Engineer: The target is the bacterial DNA sulfur modification protein DndE: MAQKSKTDTFKPGDPFPIDTIRVSERAKQQLITLKRNTGIEHWNVLCRWALCVSLQEPSKPPIEGESALSSLEMHWKTFAGHEEDAYKAVLLARVIKDFGTVSPSLISTQFRLHLHRGISRLAGKKIRSIEDLVRVAVDA

The starting binder is a nanobody, numbered sequentially along its chain: EVQLVESGGGLVQPGRSLTLSCAASGFTVSPGFSGWYRQAPGKQRELVAAIFGGPTYYADSVKGRFTISRDNAKNSIYLQMNSLRPEDTALYYCAAKELGGRPLYWGQGTQVTVSS

This is the structural model for those sequences.
């Protein structure tokens, strides 16, 4: 078993542990390219797509070392938009599936890892249009 | 058991509107992929509109006329079709994919016929 902290369990009524989202400099550059190529105007939209792409992947996102953070940041509520409860639910479900437990630190770490993996996946797939994003969404 | 059930198709005159509905059961549509496809006789099925990660996609042939939406409380997907044209005549399918590696699910389809 990978996680041993039994006293740091997150319950649905607890405050959500993610307040501000920041991406690495590398991720920011990848998002700039995606924004140009797709015509999507808003960072939160691209980031939501990236998160969903990573959550579709059965494997756990790899643990990455520290990366230089960029000036691109947003509040969680800006990221999640009108579907905040849905994004919380799918993230919690994935953490439980992968780790058998859920804690504030797991939620925060796994969100960051999934977000950055998703951005990297979109960057690696030569996305040139919204049609390409849809194809990524429907692939297994 | 997963089910997608379309409704709202029919015969309408050009220039009129229809709303297609798709009720999902056995899984939650948001925030996964939700889409409407159509297939006209003798043609390949094509994606008409989709939602994934919040934003929407529309095929060029329907932009400005069709609107996809999702009601998460009702676990339902909608397609508002305005200014219908004869070339919109097709069997329309709801399609959805839950996050987490489950397959893309399909409804049985609802017929839309646009004719004078």
């Amino acid at each position: 078993m990978a996680q041993k902290s039994k006293t740091d369990t997150f319950k649905p009524g607890d405050p959500f542990p993610i307040d501000t989202i920041r991406v690495s400099e590398r991720a920011k550059q990848q998002l700039i390219t995606l924004k140009r190529n797709t015509g999507i105007e808003h960072w939160n939209v691209l980031c939501r797509w990236a998160l969903c792409v990573s959550l579709q992947e059965p494997s756990k996102p790899p643990i990455e070392g520290e990366s230089a953070l960029s000036s691109l940041e947003m509040h969680w509520k800006t990221f999640a938009g009108h579907e905040e409860d849905a994004y919380k639910a799918v993230l919690l479900a994935r953490v439980i599936k992968d780790f058998g437990t859920v804690s504030p630190s797991l939620i925060s770490t796994q969100f960051r890892l999934h977000l950055h993996r998703g951005i990297s996946r979109l960057a690696g797939k030569k996305i040139r249009s919204i049609e390409d994003l849809v194809r990524v969404a429907v692939d297994a | 058991e997963v089910q997608l059930v379309e409704s709202g198709g029919g015969l309408v005159q050009p220039g009129r509107s229809l709303t297609l509905s798709c009720a999902a059961s056995g899984f939650t549509v948001s925030p996964g992929f939700s889409g409407w496809y159509r297939q006209a006789p003798g043609k390949q099925r094509e994606l008409v509109a989709a939602i994934f990660g919040g934003p929407t996609y529309y095929a060029d042939s329907v932009k400005g006329r069709f609107t996809i939406s999702r009601d998460n409380a009702k676990n339902s997907i909608y397609l508002q079709m305005n200014s219908l044209r004869p070339e919109d005549t097709a069997l329309y399918y709801c399609a959805a994919k839950e996050l987490g590696g489950r397959p893309l699910y399909w409804g049985q389809g609802t017929q839309v016929t646009v004719s004078s």

Where does it sit?

Analyst: On a largely helical surface. Binder Phe33, Phe52 and Tyr57 cover target Trp49, Cys52 and a patch between Ile130 and Val138, while binder Leu99 reaches target Leu55 and Val90. All structures and binding outcomes here are computed, not measured.

Engineer: Would swapping the starting design for the Ser30Leu, Leu104Arg mutant improve binding?

Analyst: Yes, it is a predicted improvement and becomes the reference. Binder position 30 loses its hydrogen bond to target Glu83, and Arg104 only grazes target Val138 and Asp139. The pose shifts too, so the cause is unclear.

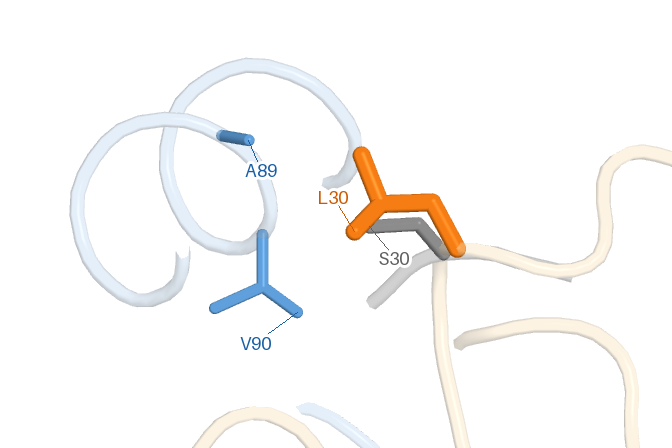
Ser30Leu with target Ala89 and Val90, old binder overlaid on the new pose (old side chain gray, new orange, target blue). Each close-up shows one of several predicted models, with close polar atoms joined by dashes; the discussion ignores those that don't recur across predictions.

Engineer: True or false: with Pro31Gln and Phe52Ile, it no longer binds as well as the reference.

Analyst: False; predicted binding improves, and both substitutions carry forward. The smaller Ile52 keeps target Trp49, Gln56 and Ala137 but leaves Cys52 and Val53. Gln31 stays peripheral, while binder Phe33 gains a backbone hydrogen bond to target Gln56. Neither substitution can be credited alone.

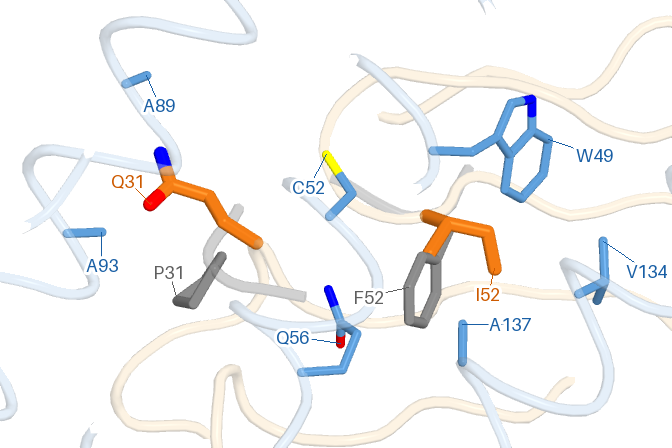
Phe52Ile and Pro31Gln with target Trp49, Gln56, Ala89 and Ala137.

Engineer: Explain what Pro55Leu and Leu99Phe do to binding.

Analyst: They impair predicted binding, so the reference stands. Binder position 55 loses target Tyr87, and Phe99 trades target Ala93 and Arg94 for Cys52 and Gln56. The ring may fit this helical surface less well than leucine.

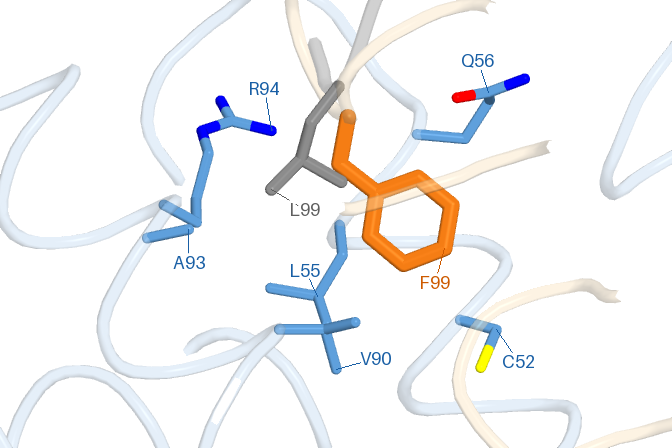
Leu99Phe with target Leu55, Val90, Ala93 and Arg94.

Engineer: How do Lys97Ile and Gly100Asp affect the thermodynamic favourability of binding?

Analyst: It drops sharply in the prediction, with no reliable pose. In the reference, binder Lys97 hydrogen-bonds to the backbone of target Val138, which isoleucine's side chain cannot do. Asp100 might also bring negative charge near target Glu57.

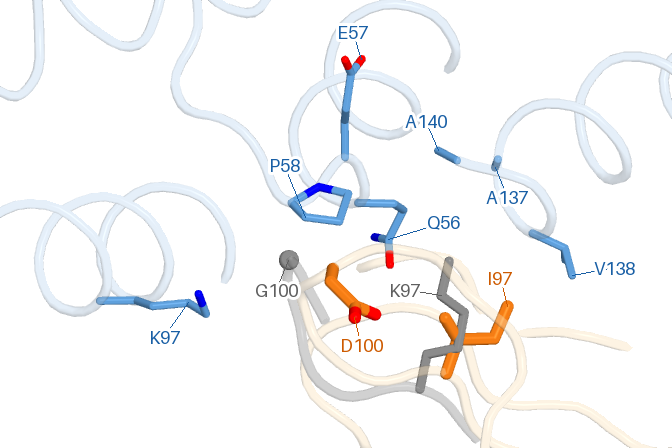
Lys97Ile and Gly100Asp overlaid on the reference pose, with target Glu57, Lys97 and Val138.

Engineer: Do Ile52Arg and Leu99His compromise binding?

Analyst: Yes, severely by prediction, and the binder's placement becomes uncertain. Ile52 normally lies against target Trp49, and Leu99 against target Leu55 and Val90. Charged or polar replacements probably suit these hydrophobic neighbours poorly.

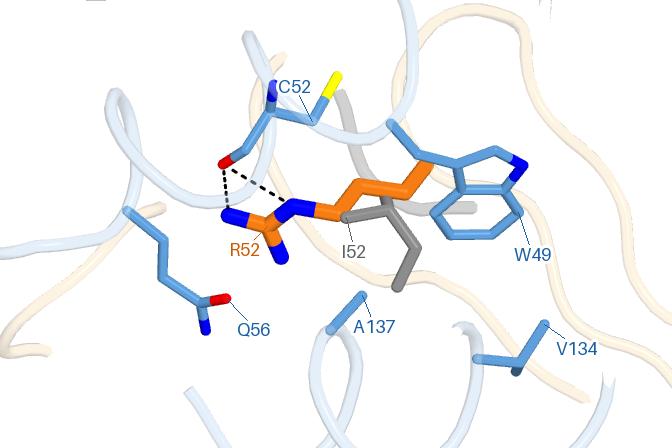
Ile52Arg with target Trp49, Gln56 and Ala137.

Engineer: Would the Ile52Leu, Gly100Met mutant improve on the reference?

Analyst: No, it is a large predicted setback, without a dependable pose. Leu52 changes the branching beside target Trp49, and Met100 adds bulk where glycine skims target Gln56 through Pro58. Either might spoil the fit.

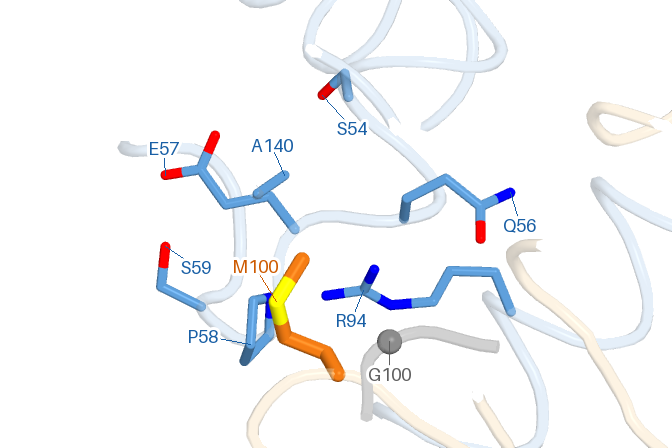
Gly100Met overlaid on the reference pose, with target Gln56, Glu57 and Pro58.

Engineer: True or false: with Phe33Ser and Tyr57Lys, it no longer matches the reference.

Analyst: True, it is expected to bind far less well, and no convincing pose emerges. The substitutions remove the rings covering target Val138, Glu131 and Val134. Any attraction between Lys57 and target Glu131 apparently fails to compensate.

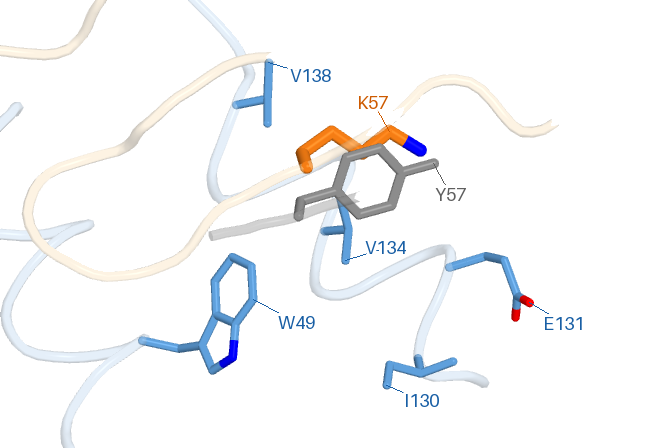
Tyr57Lys with target Ile130, Glu131 and Val134.

Engineer: What do Thr56Asn and Leu99Ile do to binding?

Analyst: They weaken it in the model. Binder position 56 loses a faint contact with target Trp49. Ile99 keeps target Leu55, Ala93 and Arg94 but misses Val90, suggesting that shape matters as well as hydrophobicity.

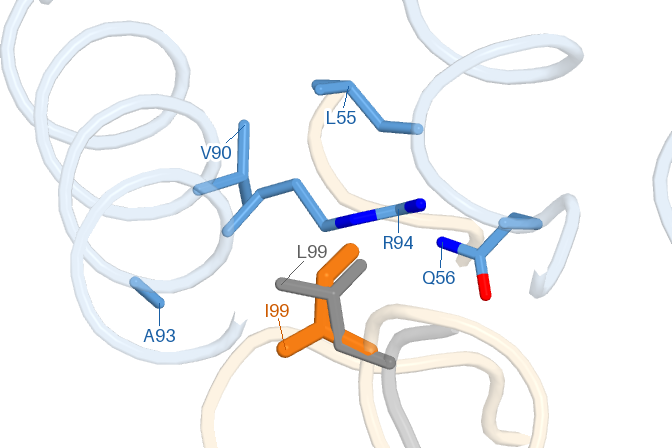
Leu99Ile with target Leu55, Val90, Ala93 and Arg94.

Engineer: How does favourability respond to Gly32Leu and Phe33Leu?

Analyst: Computed favourability falls steeply. Leu32 reaches target Cys52, Tyr87 and Val90, but the pose shifts. Position 33 loses target Val138 and its backbone hydrogen bond to Gln56, and binder Ile52 leaves target Ala137. The new contacts seem to displace better ones.

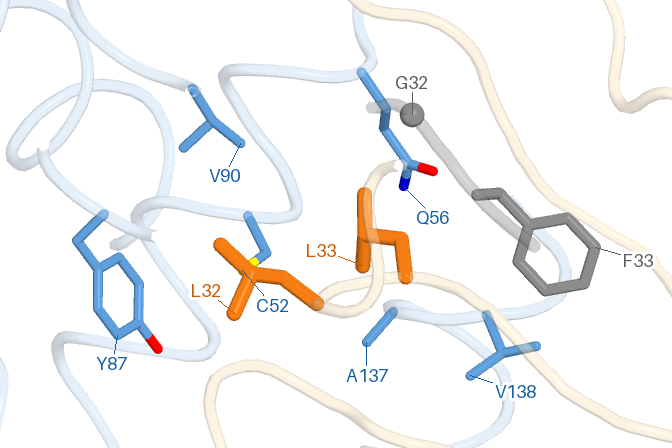
Gly32Leu and Phe33Leu with target Cys52, Gln56, Tyr87 and Val138.

Engineer: Do Gly53Leu and Pro55Leu compromise binding?

Analyst: No, predicted binding roughly matches the reference, which stays. Leu53 turns glancing contacts into packing on target Cys52, Ala86 and Val90, and adds a backbone hydrogen bond to Tyr87. Losses may offset that: binder position 55 gives up target Cys52 and Tyr87, and binder Ile52 leaves target Ala137.

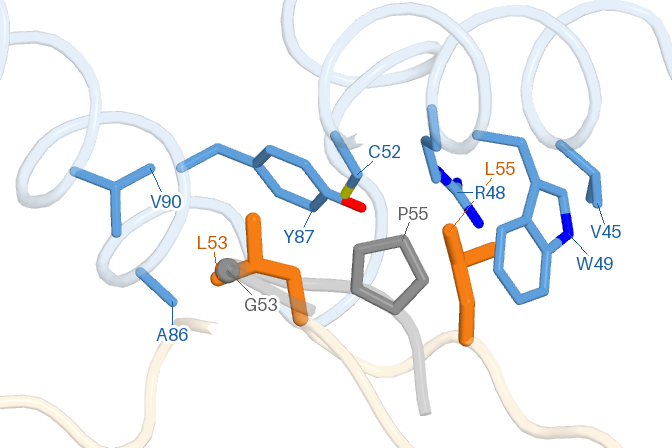
Gly53Leu and Pro55Leu with target Trp49, Cys52, Ala86 and Tyr87.

Engineer: Would switching to Gly32Ser and Pro55Ile be an improvement?

Analyst: No, a major setback is predicted, with no trustworthy pose. Gly32 sits close to target Gln56, and Pro55 rests on target Arg48, Trp49, Cys52 and Tyr87. A side chain at 32, or branching near the backbone at 55, might disturb these loops.

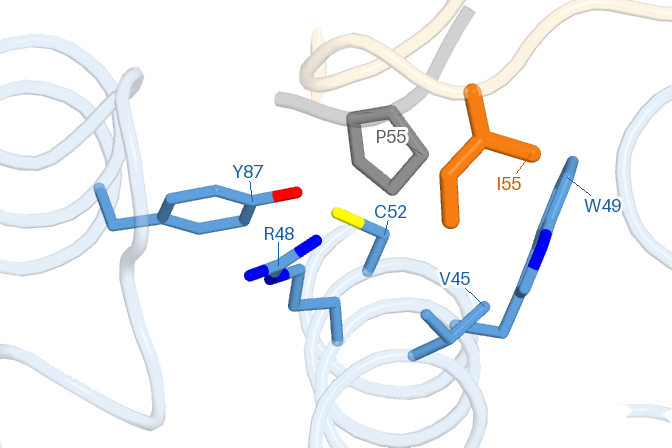
Pro55Ile with target Arg48, Trp49, Cys52 and Tyr87.

Engineer: True or false: with Tyr57Ala and Gly101Trp, it binds less well than the reference.

Analyst: True, far less well by prediction, and its position is unresolved. Alanine cannot reproduce tyrosine's coverage of target Glu131 and Val134, and tryptophan may crowd target Gln56 and Pro58.

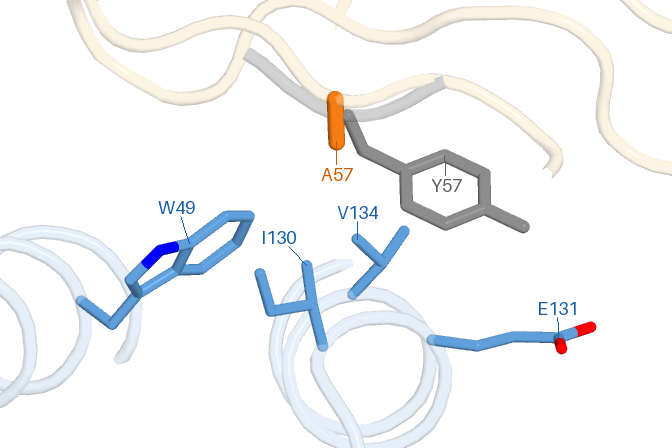
Tyr57Ala overlaid on the reference pose, with target Ile130, Glu131 and Val134.

Engineer: Explain the effect of Val29Leu and Gly54Tyr.

Analyst: They impair modelled binding. Position 29 loses only a marginal contact with target Ala93. Tyr54, replacing a scarcely engaged glycine, hydrogen-bonds to target Glu83 and packs against Ala86 and Tyr87. These contacts do not explain the decline.

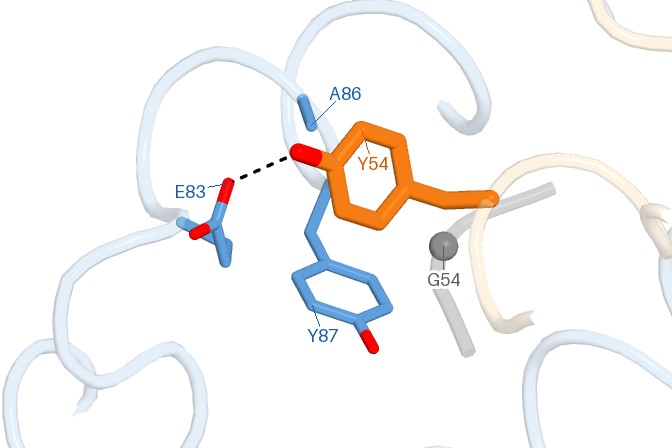
Gly54Tyr with target Glu83, Ala86 and Tyr87.

Engineer: How is favourability affected by Pro55Leu and Gly101Glu?

Analyst: It is predicted to rise, making this mutant the reference. Binder Leu55 keeps target Arg48, Trp49 and Cys52 but loses Tyr87. Where glycine only brushes the surface, Glu101 forms a salt bridge with target Lys97 and a backbone hydrogen bond to target Gln56. The other Pro55Leu mutants show no gain, so Glu101 plausibly helps, though it never appears alone.

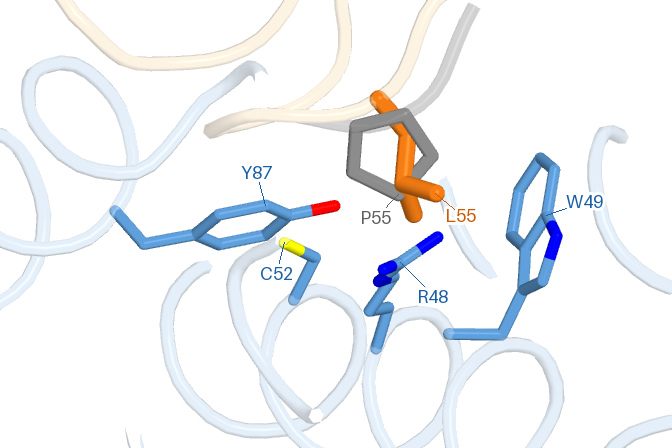
Pro55Leu with target Arg48, Trp49, Cys52 and Tyr87.

Engineer: Do Gly53Pro and Leu99Ile compromise binding relative to this reference?

Analyst: Yes, predicted binding is much weaker. Pro53 meets target Cys52, the pose moves, and Ile99 loses target Ala93 and Arg94 while gaining Cys52. Proline's rigidity may compound a poorer fit at 99.

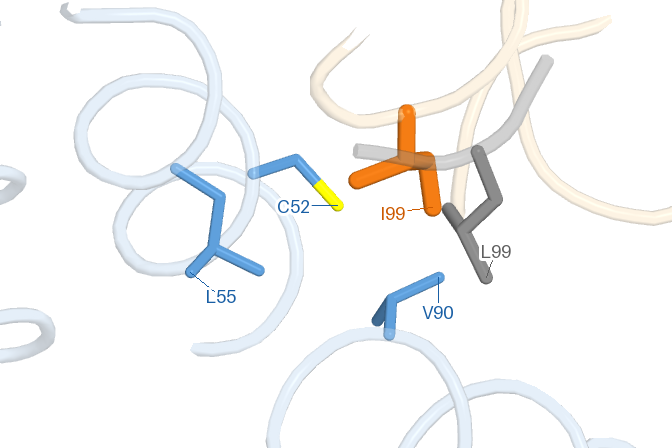
Leu99Ile with target Cys52, Leu55 and Val90, old binder overlaid on the new pose.

Engineer: Which design is best overall?

Analyst: The one carrying Ser30Leu, Pro31Gln, Phe52Ile, Pro55Leu, Gly101Glu and Leu104Arg, predicted to bind far better than the start: EVQLVESGGGLVQPGRSLTLSCAASGFTVLQGFSGWYRQAPGKQRELVAAIIGGLTYYADSVKGRFTISRDNAKNSIYLQMNSLRPEDTALYYCAAKELGERPRYWGQGTQVTVSS

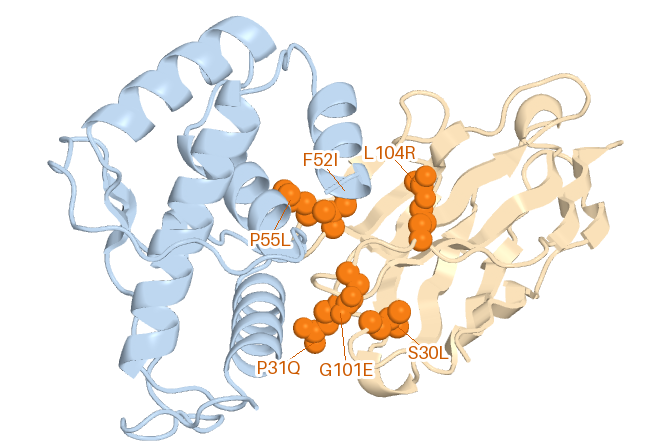
The final complex, target pale blue and binder pale orange, with substituted side chains as orange spheres.

Engineer: What does this target want from a binder?

Analyst: The predictions favour a closely fitted hydrophobic centre: binder Ile52 and Leu55 against target Trp49, aromatic Phe33 and Tyr57 over target Val138 and Val134, and Leu99 among target Leu55, Val90, Ala93 and Arg94. Around it they favour polar anchors, with binder Lys97 reaching the backbone of target Val138 and binder Glu101 pairing with target Lys97.

Because substitutions come in pairs, individual preferences are inferences. Still, the predictions argue against polar residues at binder positions 52 and 99, reshaping Leu99, removing the rings at 33 and 57, or enlarging Gly32 and Gly100. Extra contacts alone do not ensure better predicted binding.